User: The target is the ADP-ribose pyrophosphatase YjhB, a NUDIX family member from Bhargavaea ginsengi.

Target sequence: MGYIEEIRKLTGSRPLLLTGVGVGVLDDKGRVFLKQGFDGRWGLPGGFMELDETAEEAGRREVLEETGIEIDGLTLVTVVSGPQTFSRLENGDEYYSVTIVYAAHASGDQEPKPDGKETADARFFLPDELPEGLNQLIREQIFQYLSTIER

Starting nanobody, numbered sequentially along the chain: QVKLEESGGGSVQTGGSLRLTCAASGRSVSFYNVGWFRQAPGKEREFVSGISNDGSYRGYADSVKGRFTISRDNAKNTVDLQMNSLKPEDTAIYYCAAEPPAPFGVFHSGEGYWGQGTQVTVSS

Folding the sequences together gives this model.
């Protein structure tokens, strides 16, 4: 039973402040890994932190679980927080999040092996072929990160 | 738990139309982004169309743009896919699926909810 499930037994549905991570994974070909949600929009893999891991460990775990890809290093890109992070789940549970966004490199020619449980599609995209339904904040972060590694 | 049931499938000739309905129960569909997916024999399941929980975004696969229209009716607790100008390559089992929204374009791990599917067959 994970941390959030345990703390909900004590708090009920009251708003919590939860910490998560999101990871922009780039390969050696400069492609970015994205997941497609059920509405057709694309975004980053990610998830909430557990008690006994660092944010970087959570980022590595989420990428490995969702894609099978091992990543070399994590670079902090931004932190998303504030009132706009409010979410209410189907069971009535409410939270705000602080999401640490990393960029990461997947070395070698690793092919994603998505778990197939919760995503419409997941694959690498070239930066000039990014999907139409990609969130604008994520698109901007991808281009900013790419400018730092232009070398 | 949201439960999803597809209806409206069947057989039509090329150029025909069908309207699929995804009926939700147990929870309001207004909490979910909803997508329609399809799987033809021997192929992987693919995204067809989706609609955000608040209706502000509608996505379409390139192969269906201009022919299919997705809509939601939260009062009826449904999401519909209107399919016009059907082609034989649209033949598949069509599934609806629901997931919580992913604000800021970062997906948290979690499972989606899937219907059982409805067959659409388009004959020449």
């Amino acid at each position: 039973m994970g941390y959030i499930e345990e703390i909900r037994k004590l708090t009920g549905s009251r708003p919590l402040l939860l910490t998560g991570v999101g990871v922009g994974v780039l390969d050696d070909k400069g492609r970015v890994f994205l997941k497609q949600g059920f509405d057709g929009r694309w975004g980053l893999p990610g998830g909430f932190m557990e008690l006994d891991e660092t944010a970087e460990e959570a980022g590595r775990r989420e990428v490995l679980e969702e894609t099978g890809i091992e990543i070399d290093g994590l670079t902090l890109v931004t932190v998303v927080s504030g009132p706009q992070t409010f979410s209410r789940l189907e069971n009535g549970d409410e939270y705000y999040s602080v999401t640490i966004v990393y960029a990461a490199h997947a070395s070698g020619d690793q092919e994603p092996k998505p778990d197939g449980k919760e995503t419409a599609d997941a694959r690498f995209f070239l930066p000039d072929e990014l999907p139409e339904g990609l969130n604008q904040l994520i698109r901007e972060q991808i281009f900013q990160y790419l400018s730092t590694i232009e070398r | 738990q949201v439960k999803l049931e597809e209806s409206g499938g069947g057989s039509v000739q090329t150029g025909g139309s069908l309207r699929l309905t995804c009926a939700a129960s147990g929870r309001s569909v207004s909490f979910y982004n909803v997508g329609w997916f399809r799987q033809a024999p021997g192929k992987e399941r693919e995204f067809v169309s989706g609609i955000s929980n608040d209706g502000s975004y509608r996505g379409y696969a390139d192969s269906v743009k201009g022919r299919f229209t997705i809509s939601r009716d939260n009062a009826k607790n449904t999401v519909d896919l209107q399919m016009n100008s059907l082609k034989p390559e649209d033949t598949a089992i069509y599934y609806c699926a629901a997931e919580p929204p992913a604000p800021f374009g970062v997906f948290h791990s979690g499972e989606g909810y899937w219907g059982q599917g409805t067959q659409v067959t388009v004959s020449s």

Model: All structures and binding effects discussed here are computed, and none is measured.

User: The first trial makes the nanobody replacements F31Q in CDR1 and S52E in CDR2. What happens?

Model: Computed binding goes down, so the start remains the parent sequence. Position 31 only grazes the target with either side chain. E52 gains a salt bridge to target R41 but sits near the like-charged D39. The pose shifts, and binder G105 loses its backbone hydrogen bond to target L44, which may outweigh the new bridge.

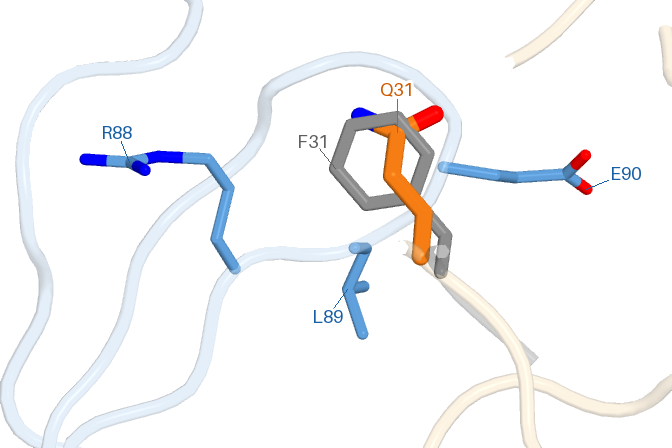
F31Q beside target R88, L89 and E90, with the old side chain gray, the new one orange and target residues blue. These views use one predicted model apiece and draw its polar contacts as dashes; the discussion ignores those that don't recur across predictions.

User: What about P103K and F107L in CDR3?

Model: The prediction is about level, and neither is kept. K103 adds a hydrogen bond to target S87. L107 gives up the ring's contact with target W42 but preserves the backbone bonds to L44 and G46, which may matter more than the ring.

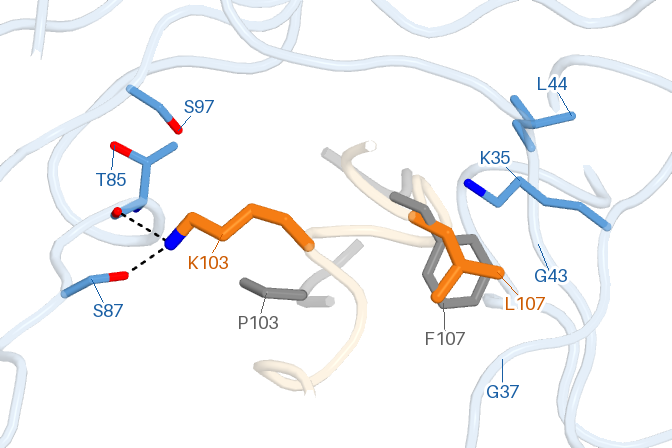
F107L and P103K among target K35, G37, G43, L44 and S87.

User: How do F31L and CDR3's G112S fare?

Model: They come out ahead in the prediction and enter the parent sequence. In a shifted pose, L31 rests against target N91, where F31 only brushed R88. S112 adds a side chain that meets target F38 and hydrogen-bonds to the K117 backbone. Either closer fit could explain the gain.

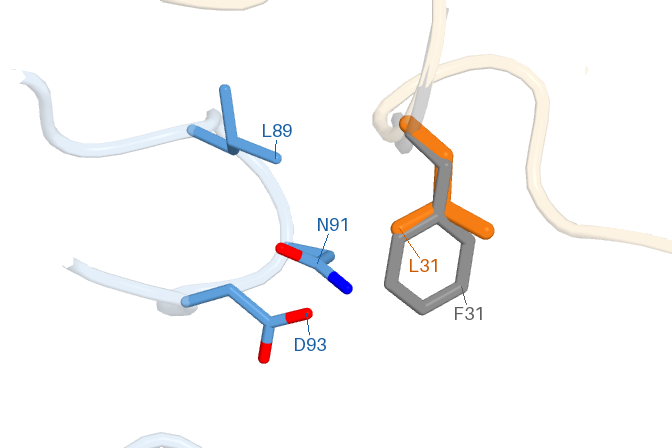
F31L near target L89, N91 and D93, with the old binder laid onto the new pose.

User: And N33D in CDR1 with F104I in CDR3?

Model: This variant underperforms in silico and is dropped. D33 puts a negative charge beside target D39. I104 still touches target V80, Q84 and T85, but loses the L137 contact and trades backbone hydrogen bonds to S97 and T99 for one to N135. The trial cannot separate these effects.

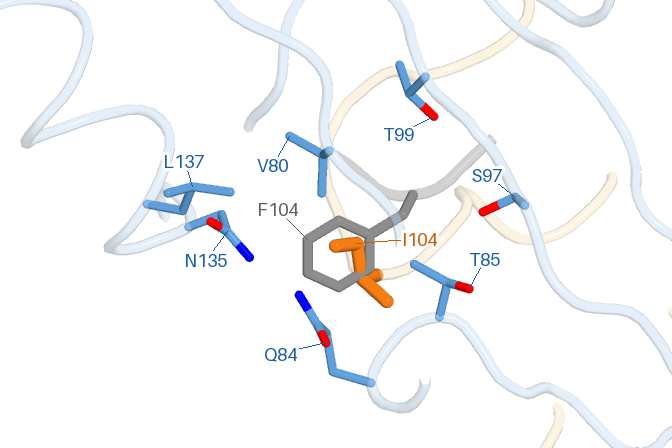
F104I among target V80, Q84, T85, T99 and L137.

User: What comes of S30N in CDR1, I51H and D54F in CDR2, and F107S?

Model: The predicted rank is essentially unchanged, so the parent sequence stays. N30 loses a hydrogen bond to target N91, H51 remains peripheral, and F54 gains contact with target R41. S107 covers less surface than phenylalanine, yet retains the backbone bond to target L44 and bonds to the K35 backbone. Position 107 appears tolerant, though F54 could be compensating.

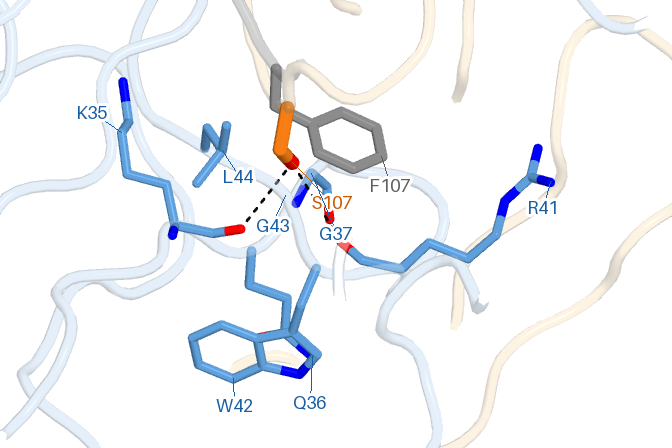
F107S beside target K35, G37, W42, G43 and L44.

User: Suppose N33D is paired with V106I in CDR3?

Model: That gives a predicted loss, and both are discarded. I106 reaches target V80, T99 and I138, a seemingly suitable setting for a larger hydrophobic group. However, D33 again faces target D39, the pose moves, and binder R27 and S30 lose polar links to target E5 and N91.

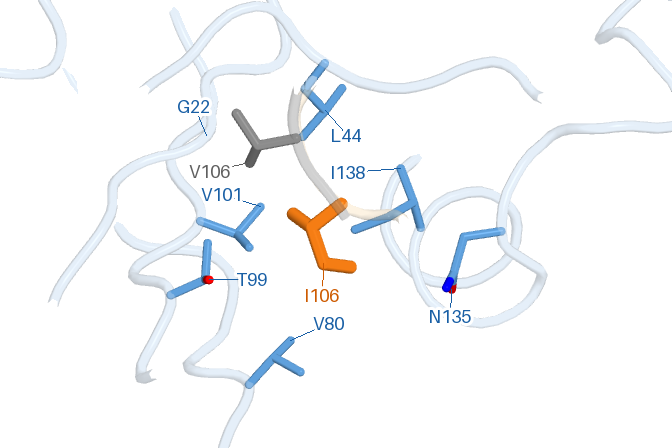
V106I near target L44, V80, T99 and I138.

User: What do Y32F in CDR1 and H108F in CDR3 do?

Model: Computed binding goes up, and both join the parent sequence. H108 touched target G47, whereas F108 also reaches F48, Y95 and T99, an aromatic-rich patch that plausibly suits a nonpolar ring. F32 meets target E90, where Y32 had no lasting contact. As the pose shifts, binder R27 moves its salt bridge from target E5 to E90, so the credit cannot go to one replacement.

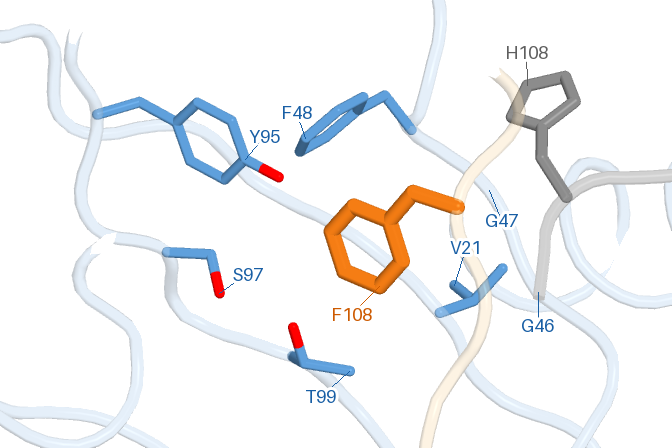
H108F among target G47, F48, Y95 and T99.

User: How about Y57K in CDR2 and E99F in CDR3?

Model: The predicted loss is large, and the pair is rejected. Y57 lies against target D39, R41 and G133, while E99 contacts G37 and hydrogen-bonds to the F38 backbone. Removing those supports may be costly, but the variant cannot be placed reliably, so its contacts are unknown.

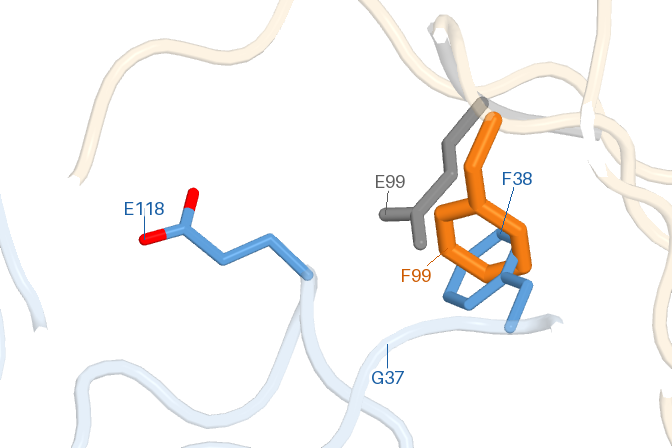
E99F near target G37, F38 and E118, with the variant laid onto the earlier design's pose.

User: And Y57S with A97Y, A98V and V106L in CDR3?

Model: This set ranks far lower in the prediction and is not kept. Its placement is again uncertain. In the parent sequence, A97 sits against target F38 and V106 against G22 and L44, so larger groups might crowd these sites. Losing the Y57 ring is another candidate.

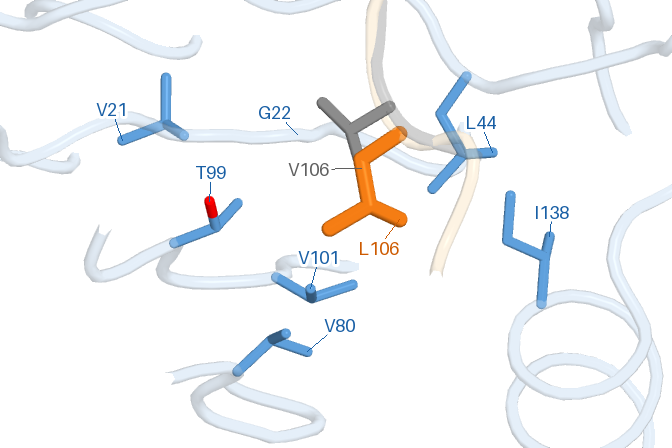
V106L near target G22, L44, V80 and I138.

User: What follows from R27E and L31S in CDR1, Y57G, and G105N in CDR3?

Model: Computed binding drops sharply, leaving the parent sequence in place. E27 reverses the charge that paired with target E90, and S31 loses leucine's contacts with R88 and E90. G57 only skims target R41, and N105 lacks glycine's backbone bond to L44. Several separate anchors appear to weaken together.

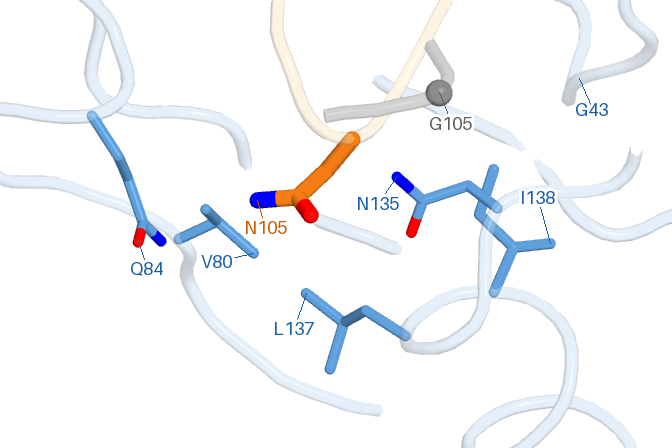
G105N near target G43, N135 and I138.

User: What about R27T with F104G, G105L and F108Q?

Model: The variant falls far behind in the prediction and is set aside. T27 lets go of target E90, G104 vacates the V80, T85 and T99 patch, and Q108 holds only F48. L105 finds hydrophobic partners in target V80, L137 and I138 but loses the L44 backbone bond. The new contacts apparently cannot repay these losses.

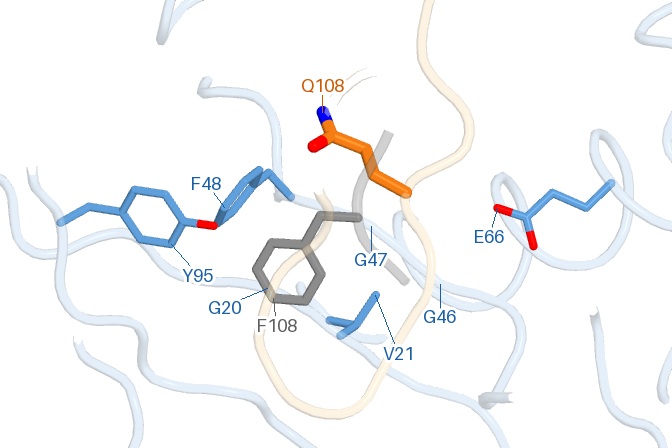
F108Q beside target G47, F48 and Y95.

User: How do L31W and F104Y compare?

Model: They rank lower in silico, so neither carries forward. W31 touches the same target residues as leucine, R88 and E90. Y104 keeps the ring's contacts and adds hydrogen bonds to target S97 and T99. Binder R27 loses its salt bridge to target E90, a possible cause, but the replaced residues' own contacts don't explain the decline.

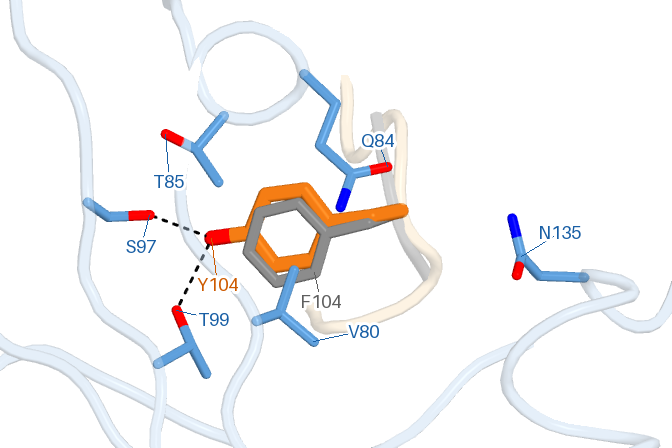
F104Y among target V80, T85, S97 and T99.

User: What happens with N33D, F104I, F107Y and G110S?

Model: There is a predicted gain, and all four enter the parent sequence. Y107 preserves phenylalanine's contacts and adds hydrogen bonds to the backbone of target G37 and R41, as a well-placed hydroxyl can. I104 adds target Q84 to its neighbors, D33 loses a hydrogen bond to D39, and S110 in CDR3 makes no lasting contact. N33D and F104I lost together on an earlier parent sequence, so Y107 is a plausible contributor, although it is never tested alone.

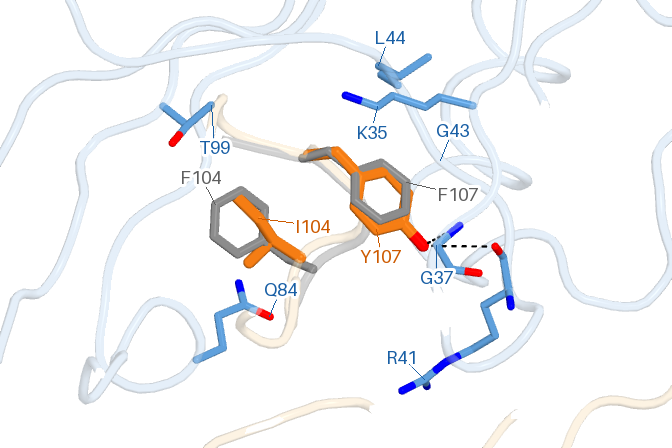
F107Y and F104I with target G37, R41, L44, Q84 and T99.

User: And L31I with G50P in CDR2?

Model: Computed binding goes down, and both are dropped. I31 keeps target E90 but loses R88. P50 presses against target D39 and G40, while the binder's framework F47 loses those same partners, suggesting that proline displaces a useful contact.

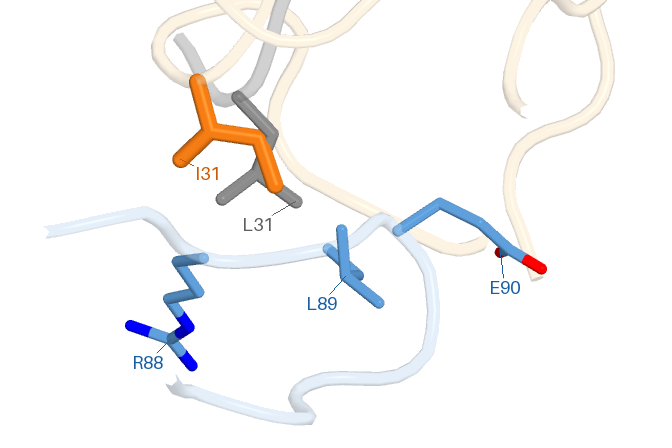
L31I beside target R88, L89 and E90.

User: What do I51L and A98G do?

Model: They underperform in silico and are not retained. Both positions stay at the margin of target F38, and binder L31 loses touch with target E90. The direct contacts offer little explanation, though changed packing or flexibility within the nanobody is possible.

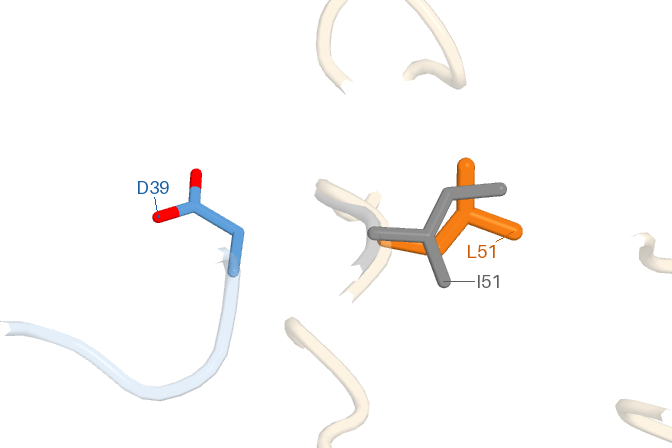
I51L near target D39.

User: How does G35R in CDR1 fare with I51H, A97F and Y107W?

Model: It comes out far behind in the prediction, and the set is rejected. No dependable placement emerges. Binder G35 and A97 lie near target F38, where bulky groups may not fit, and tryptophan lacks the hydroxyl of Y107. I51H appeared earlier in a level result, making it a weaker suspect.

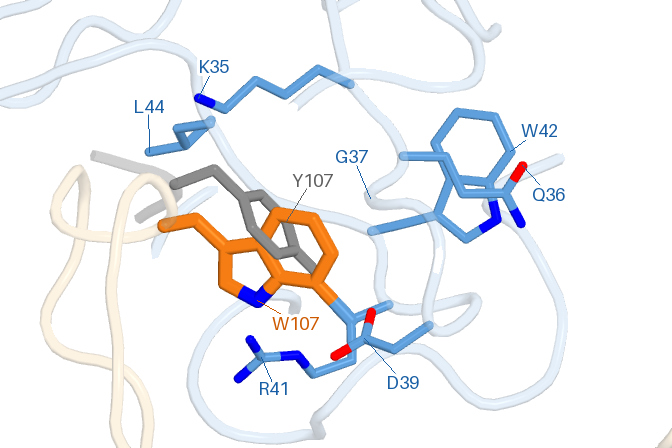
Y107W near target K35, G37, R41 and W42.

User: What about V34I in CDR1 and I104D?

Model: The result is a large predicted loss, so the parent sequence holds. Position 34 stays peripheral. D104 hydrogen-bonds to target T99 but abandons V80, Q84 and T85, and binder Y107 loses its bond to target G37. A short, charged side chain probably suits this partly nonpolar patch poorly.

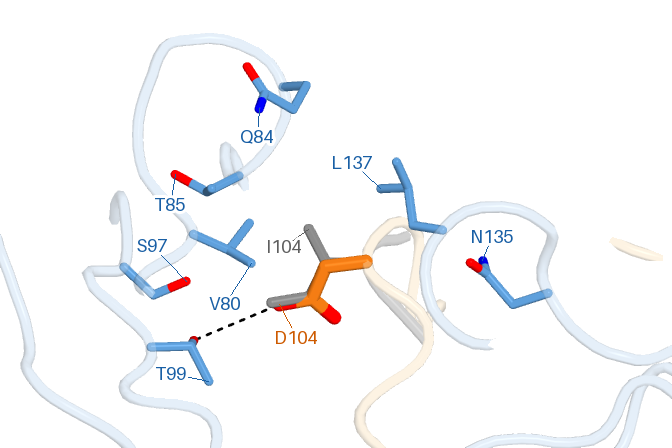
I104D among target V80, Q84, T85 and T99.

User: And G50N, I51N, Y57K and A97V?

Model: Computed binding falls steeply, and none is kept. N50 gains a hydrogen bond to the target F38 backbone and V97 still touches F38, but N51 drifts away and K57 loses tyrosine's hold on target D39, R41 and G133. The pose shifts, costing binder R27 and L31 contacts with target E90.

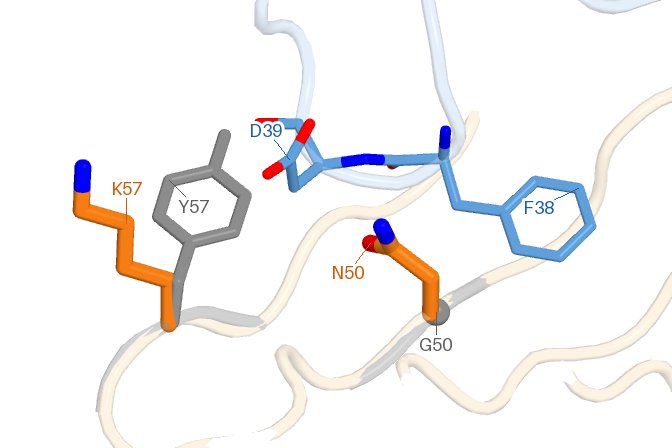
Y57K and G50N near target F38 and D39, with the old binder laid onto the new pose.

User: Which design is best overall, and what does this target want?

Model: The best carries F31L, Y32F, N33D, F104I, F107Y, H108F, G110S and G112S. It ranks far higher than the start in the prediction, with a confidently modelled interface.

Its sequence is: QVKLEESGGGSVQTGGSLRLTCAASGRSVSLFDVGWFRQAPGKEREFVSGISNDGSYRGYADSVKGRFTISRDNAKNTVDLQMNSLKPEDTAIYYCAAEPPAPIGVYFSSESYWGQGTQVTVSS

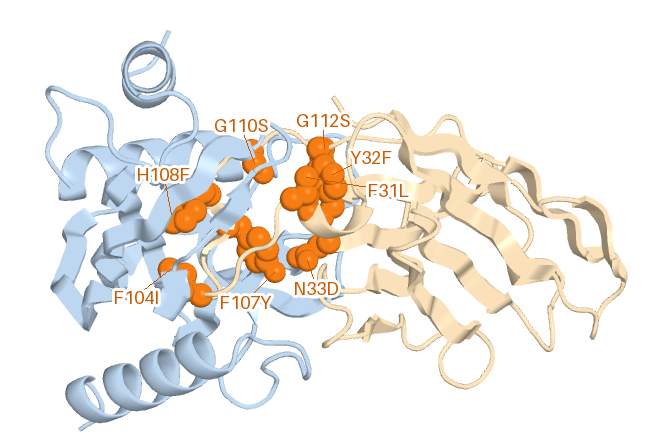
The whole final complex, with the target pale blue, the binder pale orange and side chains that differ from the start as orange spheres.

The predictions favor a CDR3 whose backbone pairs with target L44 and G46, through binder G105 and Y107. They favor a hydrophobic residue at binder 104 against target V80 and T85, valine at 106 against G22, and phenylalanine at 108 against G47 and F48. Position 107 tolerates smaller residues, but tyrosine offers extra hydrogen bonds.

Around target E90, they favor positive R27 with nonpolar L31 and F32. Around target F38 and D39, they favor keeping binder A97, E99, S112 and the aromatic F37, F47, Y57 and W114. Binder D33 is tolerated beside target D39, with no evidence that it helps.

Replacements to avoid are those that remove Y57, G105 or the charge of R27, enlarge G35, G50 or A97, or put aspartate or glycine at 104. Each accompanies predicted losses, though always alongside other replacements, so the individual blame remains an inference.